# A helical minibinder against a Methanobacterium SAVED domain protein

The starting design was an 85-residue minibinder that laid its first and third helices against its target, the SMODS-associated and fused to various effectors (SAVED) domain-containing protein from Methanobacterium.

Target sequence: MITLVTNIENSHFEEALTKTKAQKVVFVYEYLDDKDKFKTLFSDLDLPGDHELEYHHQSPDDLKIASEQLKKILSITFNESSDIYFALKPGALGLHILEAAKEFDIKSIKRIYVIQGDKLDDFKACVW

Starting design: MEEEEDREQYRKFMKMMLEIVVQAFKELKEKVEKNPDLSEEEKEEFIEKMEKLLEELEKYVEENDYEEFEKTVRRIVRLRESVLQ

The two are predicted to dock like this:
């Protein structure tokens, strides 16, 4: 199964989903507004086929709890997925997602996408 | 992949991570500046520590020193966790 782990709630998400062909999307957010934007965005895409969606809140106020929750989410994601992609906005949440991912098998991570300026750039996991 | 391409990919990855960390610091700086529980001295001390770590990251990108870059990113993450909660 191909899984996309993302915190992107704007049009770059569509680009990431198209490039990865992910069947499952794990959306990670700190604020309800970001979750609401993503739900509206995904509904508007009207994609063919079924996609599995998961929503995971990460506390902006208690980073230890947030880190523990991220590791639990990623543990499940790495166990169930053959191919994992990340699509991230720059910032604290994206940083913590990537740092949590370092505890898992790097061979499962195919590409990391990051918004840079007005573009979605792609990278290999260099540690891996 | 050739050795030159491997070095290029490490450099690209470090530059991408640096951009993520810079944005994370901007977010943190705003939170620290608005925190009523911190003195002005505490705010200045924390911001200075983070700026020094960012300078170290920039140096390791220029030197193409991925190992030290990763260690410094980890220090930044731990420092943020200690200050914010």
């Amino acid at each position: 199964m191909i899984t996309l782990v993302t915190n992107i709630e704007n049009s770059h998400f569509e680009e990431a989903l198209t490039k990865t062909k992910a069947q499952k999307v794990v959306f990670v957010y700190e604020y309800l507004d970001d979750k609401d934007k993503f739900k509206t965005l995904f509904s508007d895409l009207d994609l063919p086929g079924d996609h599995e969606l998961e929503y995971h809140h990460q506390s902006p106020d208690d980073l230890k709890i947030a880190s523990e929750q991220l590791k639990k989410i990623l543990s499940i994601t790495f166990n169930e997925s053959s191919d994992i992609y990340f699509a991230l906005k720059p910032g604290a949440l994206g940083l913590h997602i990537l740092e949590a991912a370092k505890e898992f098998d790097i061979k499962s991570i195919k590409r990391i996408y990051v918004i840079q300026g007005d573009k979605l750039d792609d990278f290999k996991a260099c540690v891996w | 992949m050739e050795e030159e391409e491997d070095r290029e990919q490490y450099r690209k990855f470090m530059k991408m991570m640096l951009e993520i960390v810079v944005q994370a610091f901007k977010e943190l700086k705003e939170k620290v500046e608005k925190n009523p529980d911190l003195s002005e001295e505490e705010k200045e001390e924390f911001i200075e520590k983070m700026e020094k770590l960012l300078e170290e990251l920039e140096k390791y990108v220029e030197e193409n020193d991925y190992e030290e870059f990763e260690k410094t990113v980890r220090r930044i993450v731990r420092l943020r966790e200690s200050v914010l909660q």

Binder helix 1 ran from the target's P90–G91–A92 turn, past L95 and V114, to its C-terminal tail. Helix 3 lay along target L63, E99 and K102. Binding was never measured, and every structure and outcome here came from computational prediction. Each mutant was made from, and compared with, the best design so far, called the parent sequence.

## Q23F and E81D

Binder Q23, in helix 1, rested on target P90 and G91, while E81, in helix 3, lay against target L63. Together, Q23F and E81D were predicted to weaken binding. The phenylalanine kept only the proline contact, and the shorter aspartate hardly reached the leucine, so lost packing at either site may have been responsible.

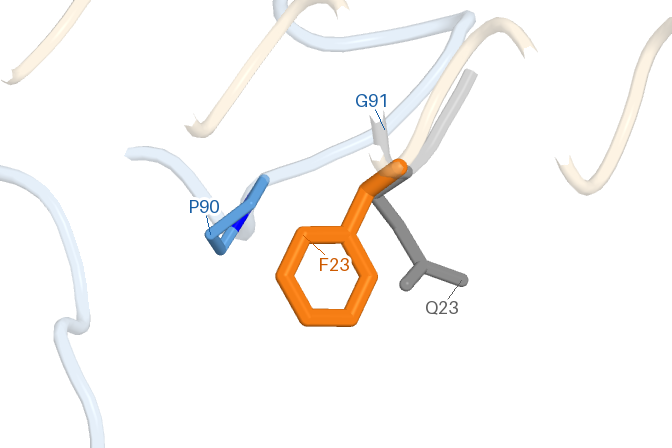
Q23F beside target P90 and G91, with the old side chain gray, the new one orange and target residues blue. Dashes in these pictures mark polar contacts in a single prediction; the description keeps to bonds found in a majority of the models.

## Q23L and A24N

This mutant changed binder Q23 along with its neighbor A24, which sat against target G91 and A92. The calculation strongly disfavored it and found no reliable pose. Plausibly, asparagine was too large for a spot so near the target backbone.

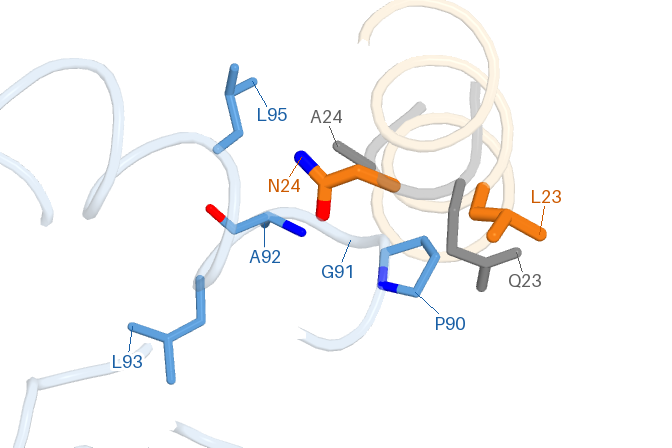
A24N and Q23L overlaid on the parent's pose, near target P90, G91 and A92.

## Q9E, M16L and R80Q

In helix 1, Q9 grazed target K124 and C126, and M16 covered target V114 and F123. R80, in helix 3, brushed target L63, A92 and H96. The mutant was predicted to bind more tightly and became the parent sequence. E9 formed a salt bridge with target R111 and a hydrogen bond to the K124 backbone, while L16 added target Q116, D121 and D122 to its contacts. Either gain could have helped; Q80 remained loosely engaged.

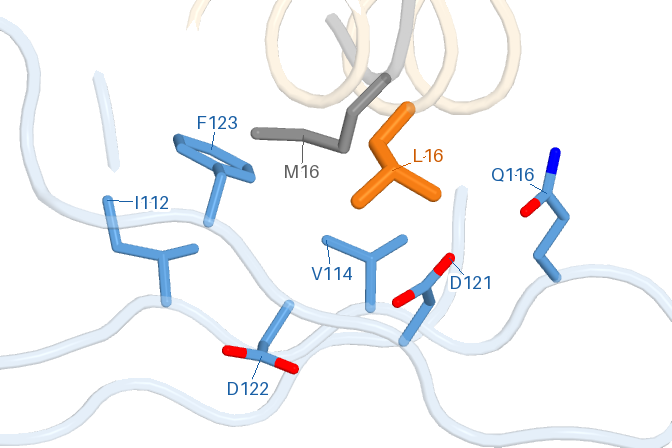
M16L among target V114, Q116, D121, D122 and F123.

## L16Y and Q80M

Next, binder L16, on the target patch around V114 and F123, became tyrosine, and Q80, near target L63, L95 and H96, became methionine. Weaker binding was predicted. Y16 hydrogen-bonded to target Q116 and D121 but left V114, and M80 met target L95. The new polar bonds may not have repaid the lost hydrophobic contact.

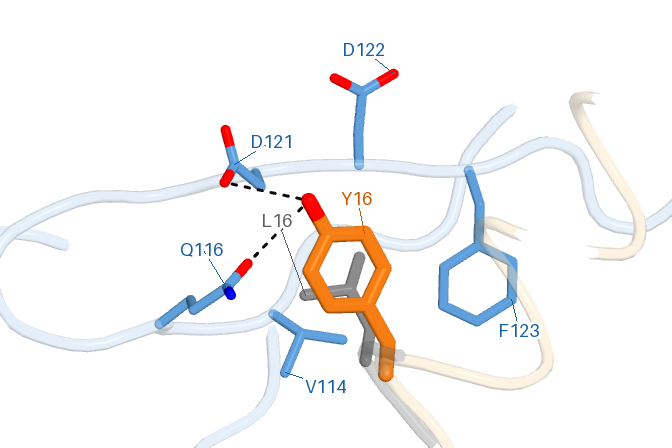
L16Y with target V114, Q116, D121 and F123.

## K31R, E70S and R74V

K31, in helix 1, hydrogen-bonded to the target's P60 backbone. In helix 3, E70 paired with target K102, while R74 held a like charge near that lysine. The three mutations left predicted binding about the same and were not kept. R31 gained a salt bridge to target E30, but S70 lost the one to target K102, and V74 made little contact. Gains and losses may have cancelled.

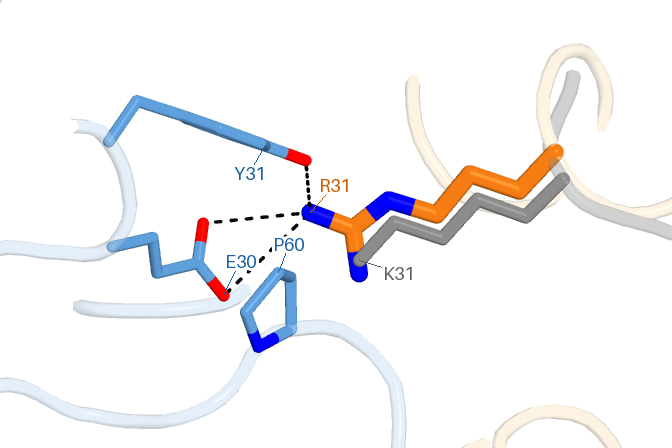
K31R near target E30, Y31 and P60.

## E9A and Q80R

Binder E9 engaged target R111 and K124, whereas Q80 only skimmed the target. With alanine and arginine in their places, the design was predicted to bind much more weakly. R80 reached target L63 and hydrogen-bonded to H96, but A9 merely grazed target V127. Losing the glutamate's interactions was a plausible cost, though the returning arginine could have contributed.

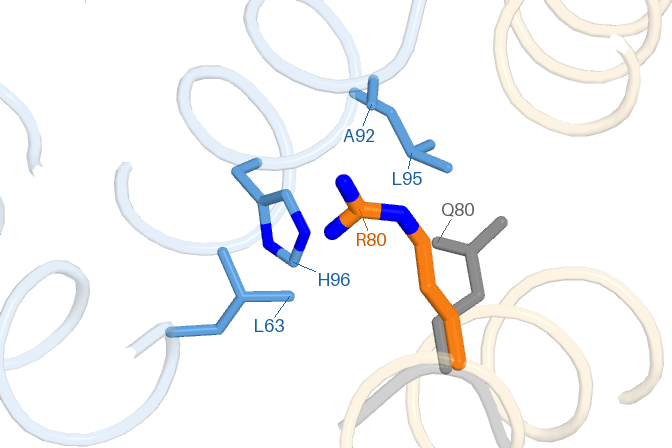
Q80R with target L63, A92, L95 and H96.

## M17L and V21A

Midway along helix 1, M17 leaned on target L98 and V21 on target L95. Shortening both was predicted to strengthen binding greatly, and this mutant became the parent sequence. Both contacts faded, yet binder F13 gained target I112, K31 bonded to target Y31, and E70 reached target W128. Smaller side chains may have let the helices settle better, despite the loss of hydrogen bonds from binder E9 and K12.

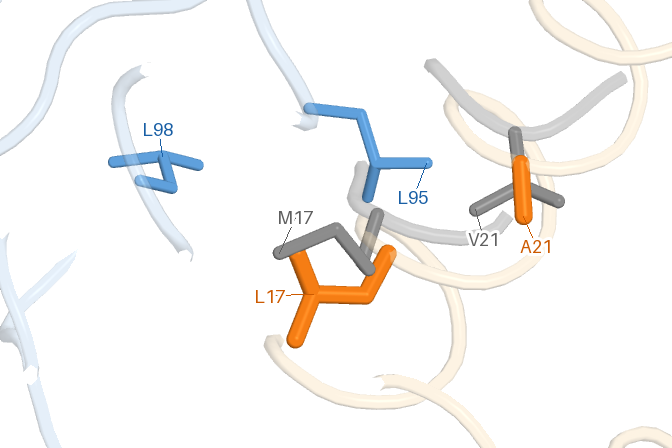
M17L and V21A facing target L95 and L98.

## E27V, L28M and E81Q

In helix 1, E27 hydrogen-bonded to the target's A92 backbone, and L28 touched target L63 and A92. Binder E81 lay on target L63 and K64 and bonded to S67. Replacing all three was heavily disfavored by the calculation, leaving the binder's placement uncertain. Valine's inability to form the glutamate's hydrogen bond was one possible cause.

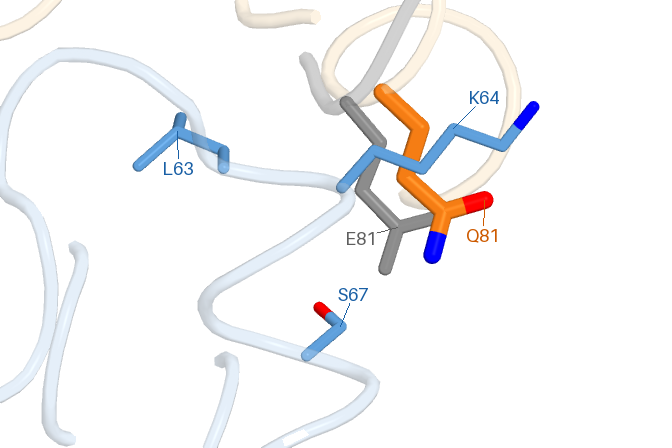
E81Q overlaid on the parent's pose, beside target L63, K64 and S67.

## E70T, E81D and Q85M

Binder E70 contacted target K102 and W128, E81 bonded to target S67, and the terminal Q85 rested on target K64. This mutant was predicted to bind far more weakly. T70 traded its salt bridge for hydrogen bonds, D81 bonded to target H96 instead, and M85 found no lasting partner. Binder L28, K31 and V77 also lost contacts, suggesting a disturbance across both helices.

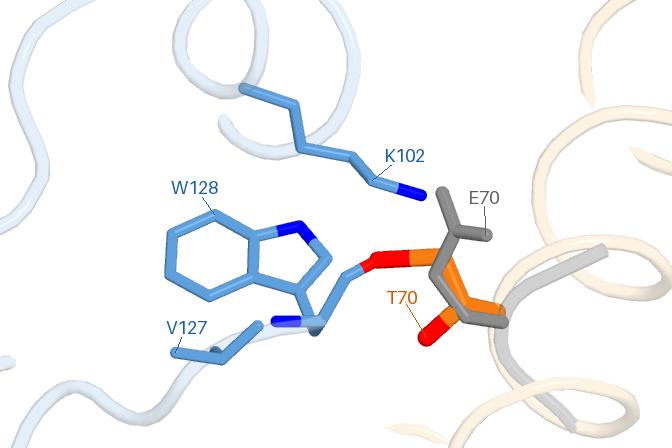
E70T with target K102, V127 and W128.

## E19L, A24K and E70W

E19, in helix 1, hydrogen-bonded to target Q116, A24 sat on the target's turn, and E70 paired with target K102. The mutations were predicted to weaken binding sharply, and no dependable pose emerged. Lysine probably crowded the turn, although two polar interactions were removed at the same time.

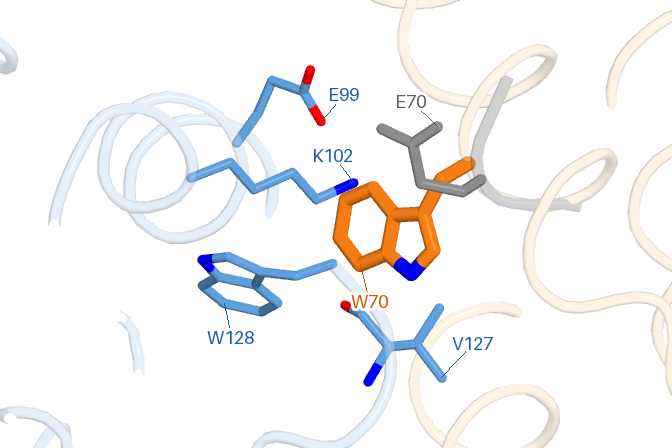
E70W overlaid on the parent's pose, near target E99, K102 and W128.

## L17V, K31R and K34R

Along helix 1, L17 brushed target L98, K31 bonded to target Y31 and P60, and K34 had no stable partner. The calculation favored this mutant, which became the parent sequence. V17 met target W128 as binder E70 lost that contact. R31 kept the bond to target P60 and exchanged target Y31 for a salt bridge with E30. Since R34 stayed unengaged, the other two mutations seemed the likelier contributors.

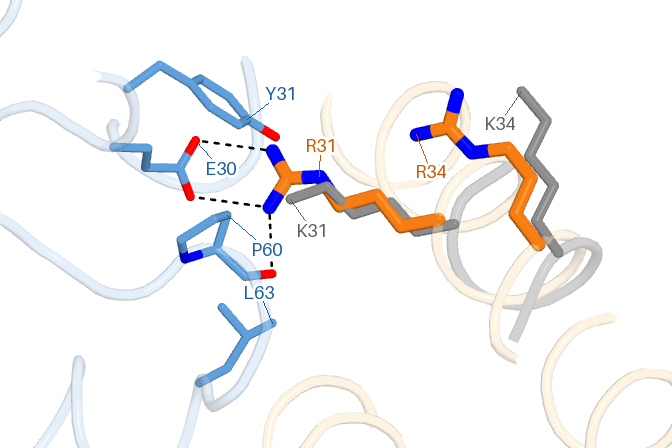
K31R and K34R with target E30, Y31, P60 and L63.

## A21I and E27N

Binder A21 lightly touched target L95. E27 lay on target G91 and bonded to the A92 backbone, close to the like charge of target E30. Much weaker binding was predicted for the mutant, with no trustworthy placement. Isoleucine may have added too much bulk, or asparagine may have fallen short of the backbone.

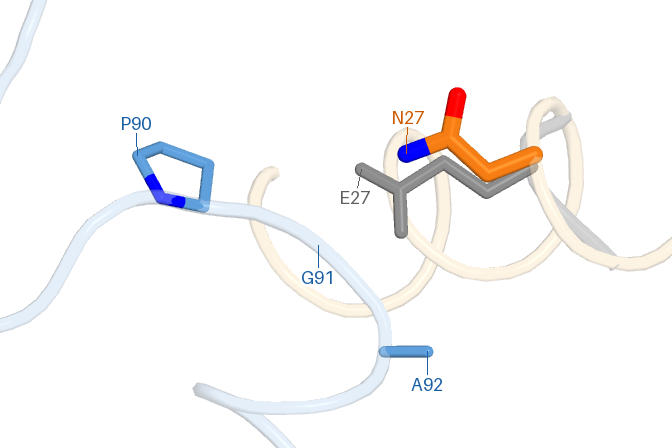
E27N overlaid on the parent's pose, by target P90, G91 and A92.

## A24S, E27P and Y66F

Binder A24 and E27 both met target G91 and A92, while Y66, in helix 3, bonded to the backbone of target V127 and W128. The calculation strongly disfavored these mutations and could not place the binder reliably. Proline likely distorted helix 1, and phenylalanine lacked the hydroxyl for bonding to the target's tail.

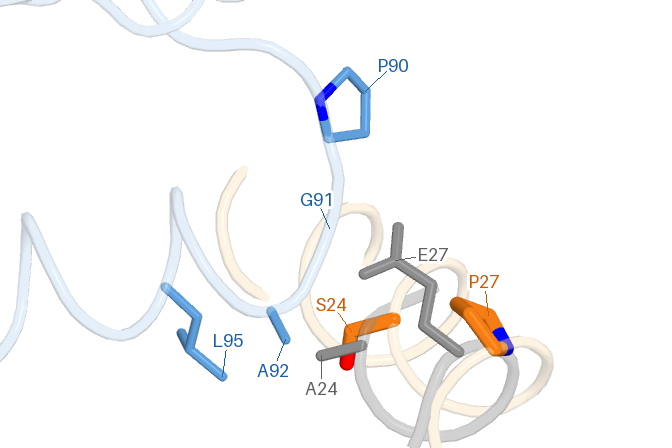
A24S and E27P near target P90, G91, A92 and L95.

## E27H, L84K and Q85D

Here E27, at the target's turn, changed along with the binder's terminal loop, where L84 held target L63 through packing and a backbone hydrogen bond, and Q85 touched target K64. The mutant was predicted to bind much more weakly. Its pose was too uncertain to interpret, though disturbing two anchoring sites at once was a plausible cause.

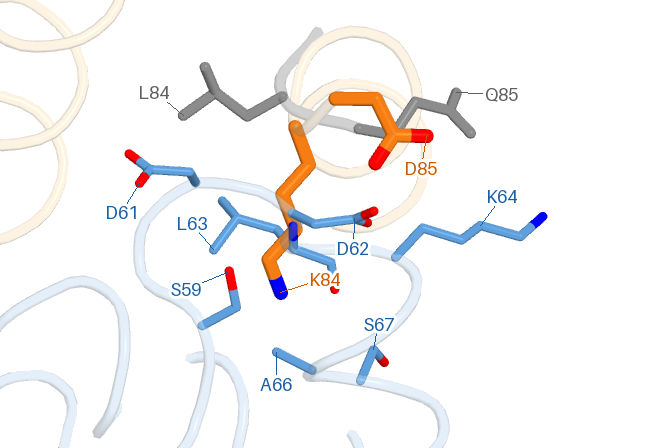
L84K and Q85D overlaid on the parent's pose, near target D62, L63 and K64.

## F13Y, V77T and L84K

F13, in helix 1, nestled among target I112, F123, V127 and W128. V77, in helix 3, covered target L95, H96 and E99, and L84 held target L63. Making all three more polar was predicted to weaken binding greatly. Y13 bonded to target K102 and K84 paired with target D62, but Y13 left target I112 and V127, and T77 kept only target E99. Polar gains apparently could not replace hydrophobic packing.

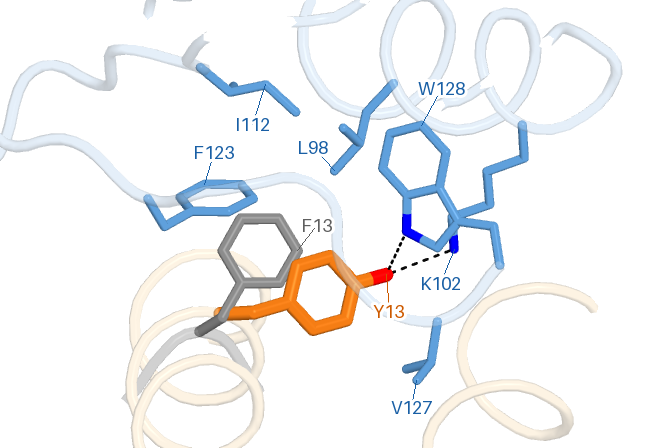
F13Y among target K102, I112, F123, V127 and W128.

## I20T and R74W

I20, in helix 1, spanned target P90, L95 and V114, and binder R74 by now formed a salt bridge with target E99. This pair of mutations was disfavored by the calculation. T20 lost target V114, and W74 made only glancing contacts. Threonine was perhaps too small and polar for its site, although the tryptophan could have shared the blame.

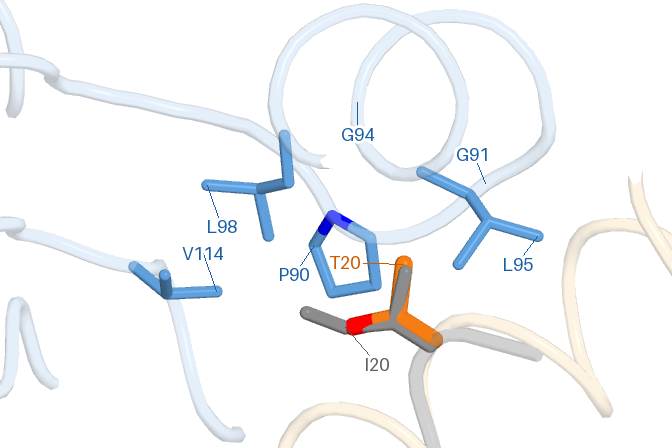
I20T with target P90, L95 and V114.

## A24K and L84E

Binder A24 fitted against target G91 and A92, and L84 against target L63. With charges at both positions, predicted binding was far weaker. The binder adopted a different pose, with K24 bonding to the backbone of target I106 and I109 and E84 making no lasting contact. The move suggested that the original site had no room for lysine.

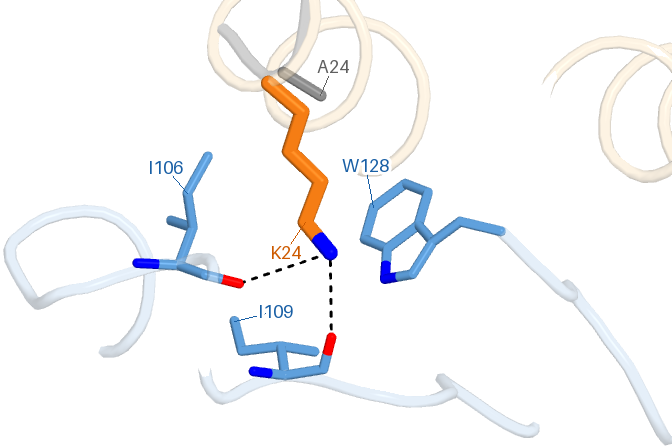
A24K near target I106, I109 and W128, with the parent laid onto the new pose.

## Y10H and R74L

Y10, in helix 1, lay on target C126 and V127 and bonded to the C126 backbone, while binder R74 paired with target E99. The calculation had no clear preference, so the parent sequence stayed. H10 bonded to the target's V127 backbone instead, and L74 still touched target E99, suggesting that this salt bridge was dispensable.

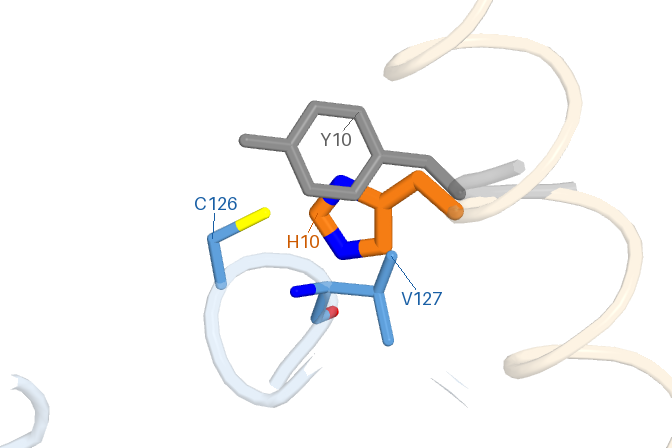
Y10H beside target C126 and V127.

## R31L, Y66K and E81I

Binder R31 bonded to target E30 and P60, Y66 to the target's tail, and E81 to target S67. Replacing them was predicted to weaken binding by a wide margin. L31 disengaged, K66 scarcely reached the tail, and I81 touched target L63, K64 and H96 without a hydrogen bond. The loss of polar anchors at both ends of the interface probably outweighed binder Q80's new bond to target A92.

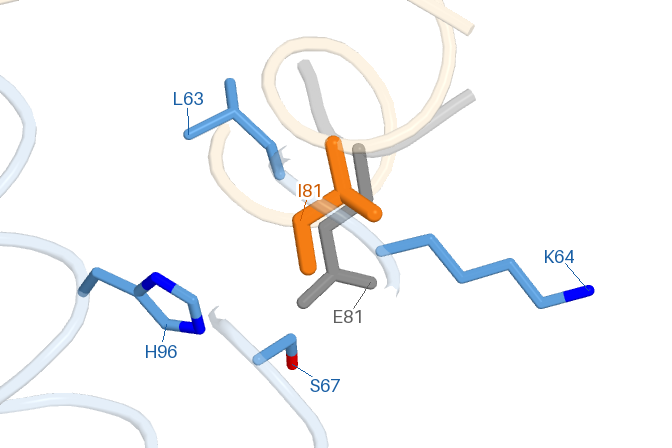
E81I with target L63, K64, S67 and H96.

## The final design and what the target wants

The best design carried Q9E, M16L, M17V, V21A, K31R, K34R and R80Q, and was predicted to bind much more tightly than the start.

Final sequence: MEEEEDREEYRKFMKLVLEIAVQAFKELKERVERNPDLSEEEKEEFIEKMEKLLEELEKYVEENDYEEFEKTVRRIVRLQESVLQ

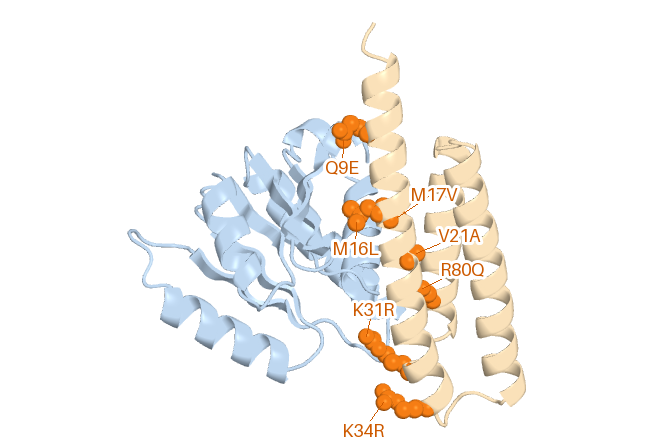
The final complex, with the target pale blue, the binder pale orange and side chains that differ from the start as orange spheres.

The predictions favored a hydrophobic core, with binder F13 among target I112, F123 and W128, L16 and I20 on target V114, V77 on target L95, and L28 and L84 on target L63. They also favored compact side chains midway along helix 1: valine at 17 and alanine at 21 and 24.

Around that core, the preferred design placed polar groups that could reach specific partners. Binder E19 met target Q116, E27 the target's A92 backbone, R31 target E30 and P60, Y66 the target's tail, and E81 target S67. Binder positions 10 and 74 tolerated some change.

The calculation disfavored every mutant that enlarged binder A24, replaced E27 or E81, charged L84, or made F13, L16, I20 or V77 more polar, even when new hydrogen bonds appeared. Because mutations always came in groups, these were patterns across predictions, and no single mutation's effect was isolated.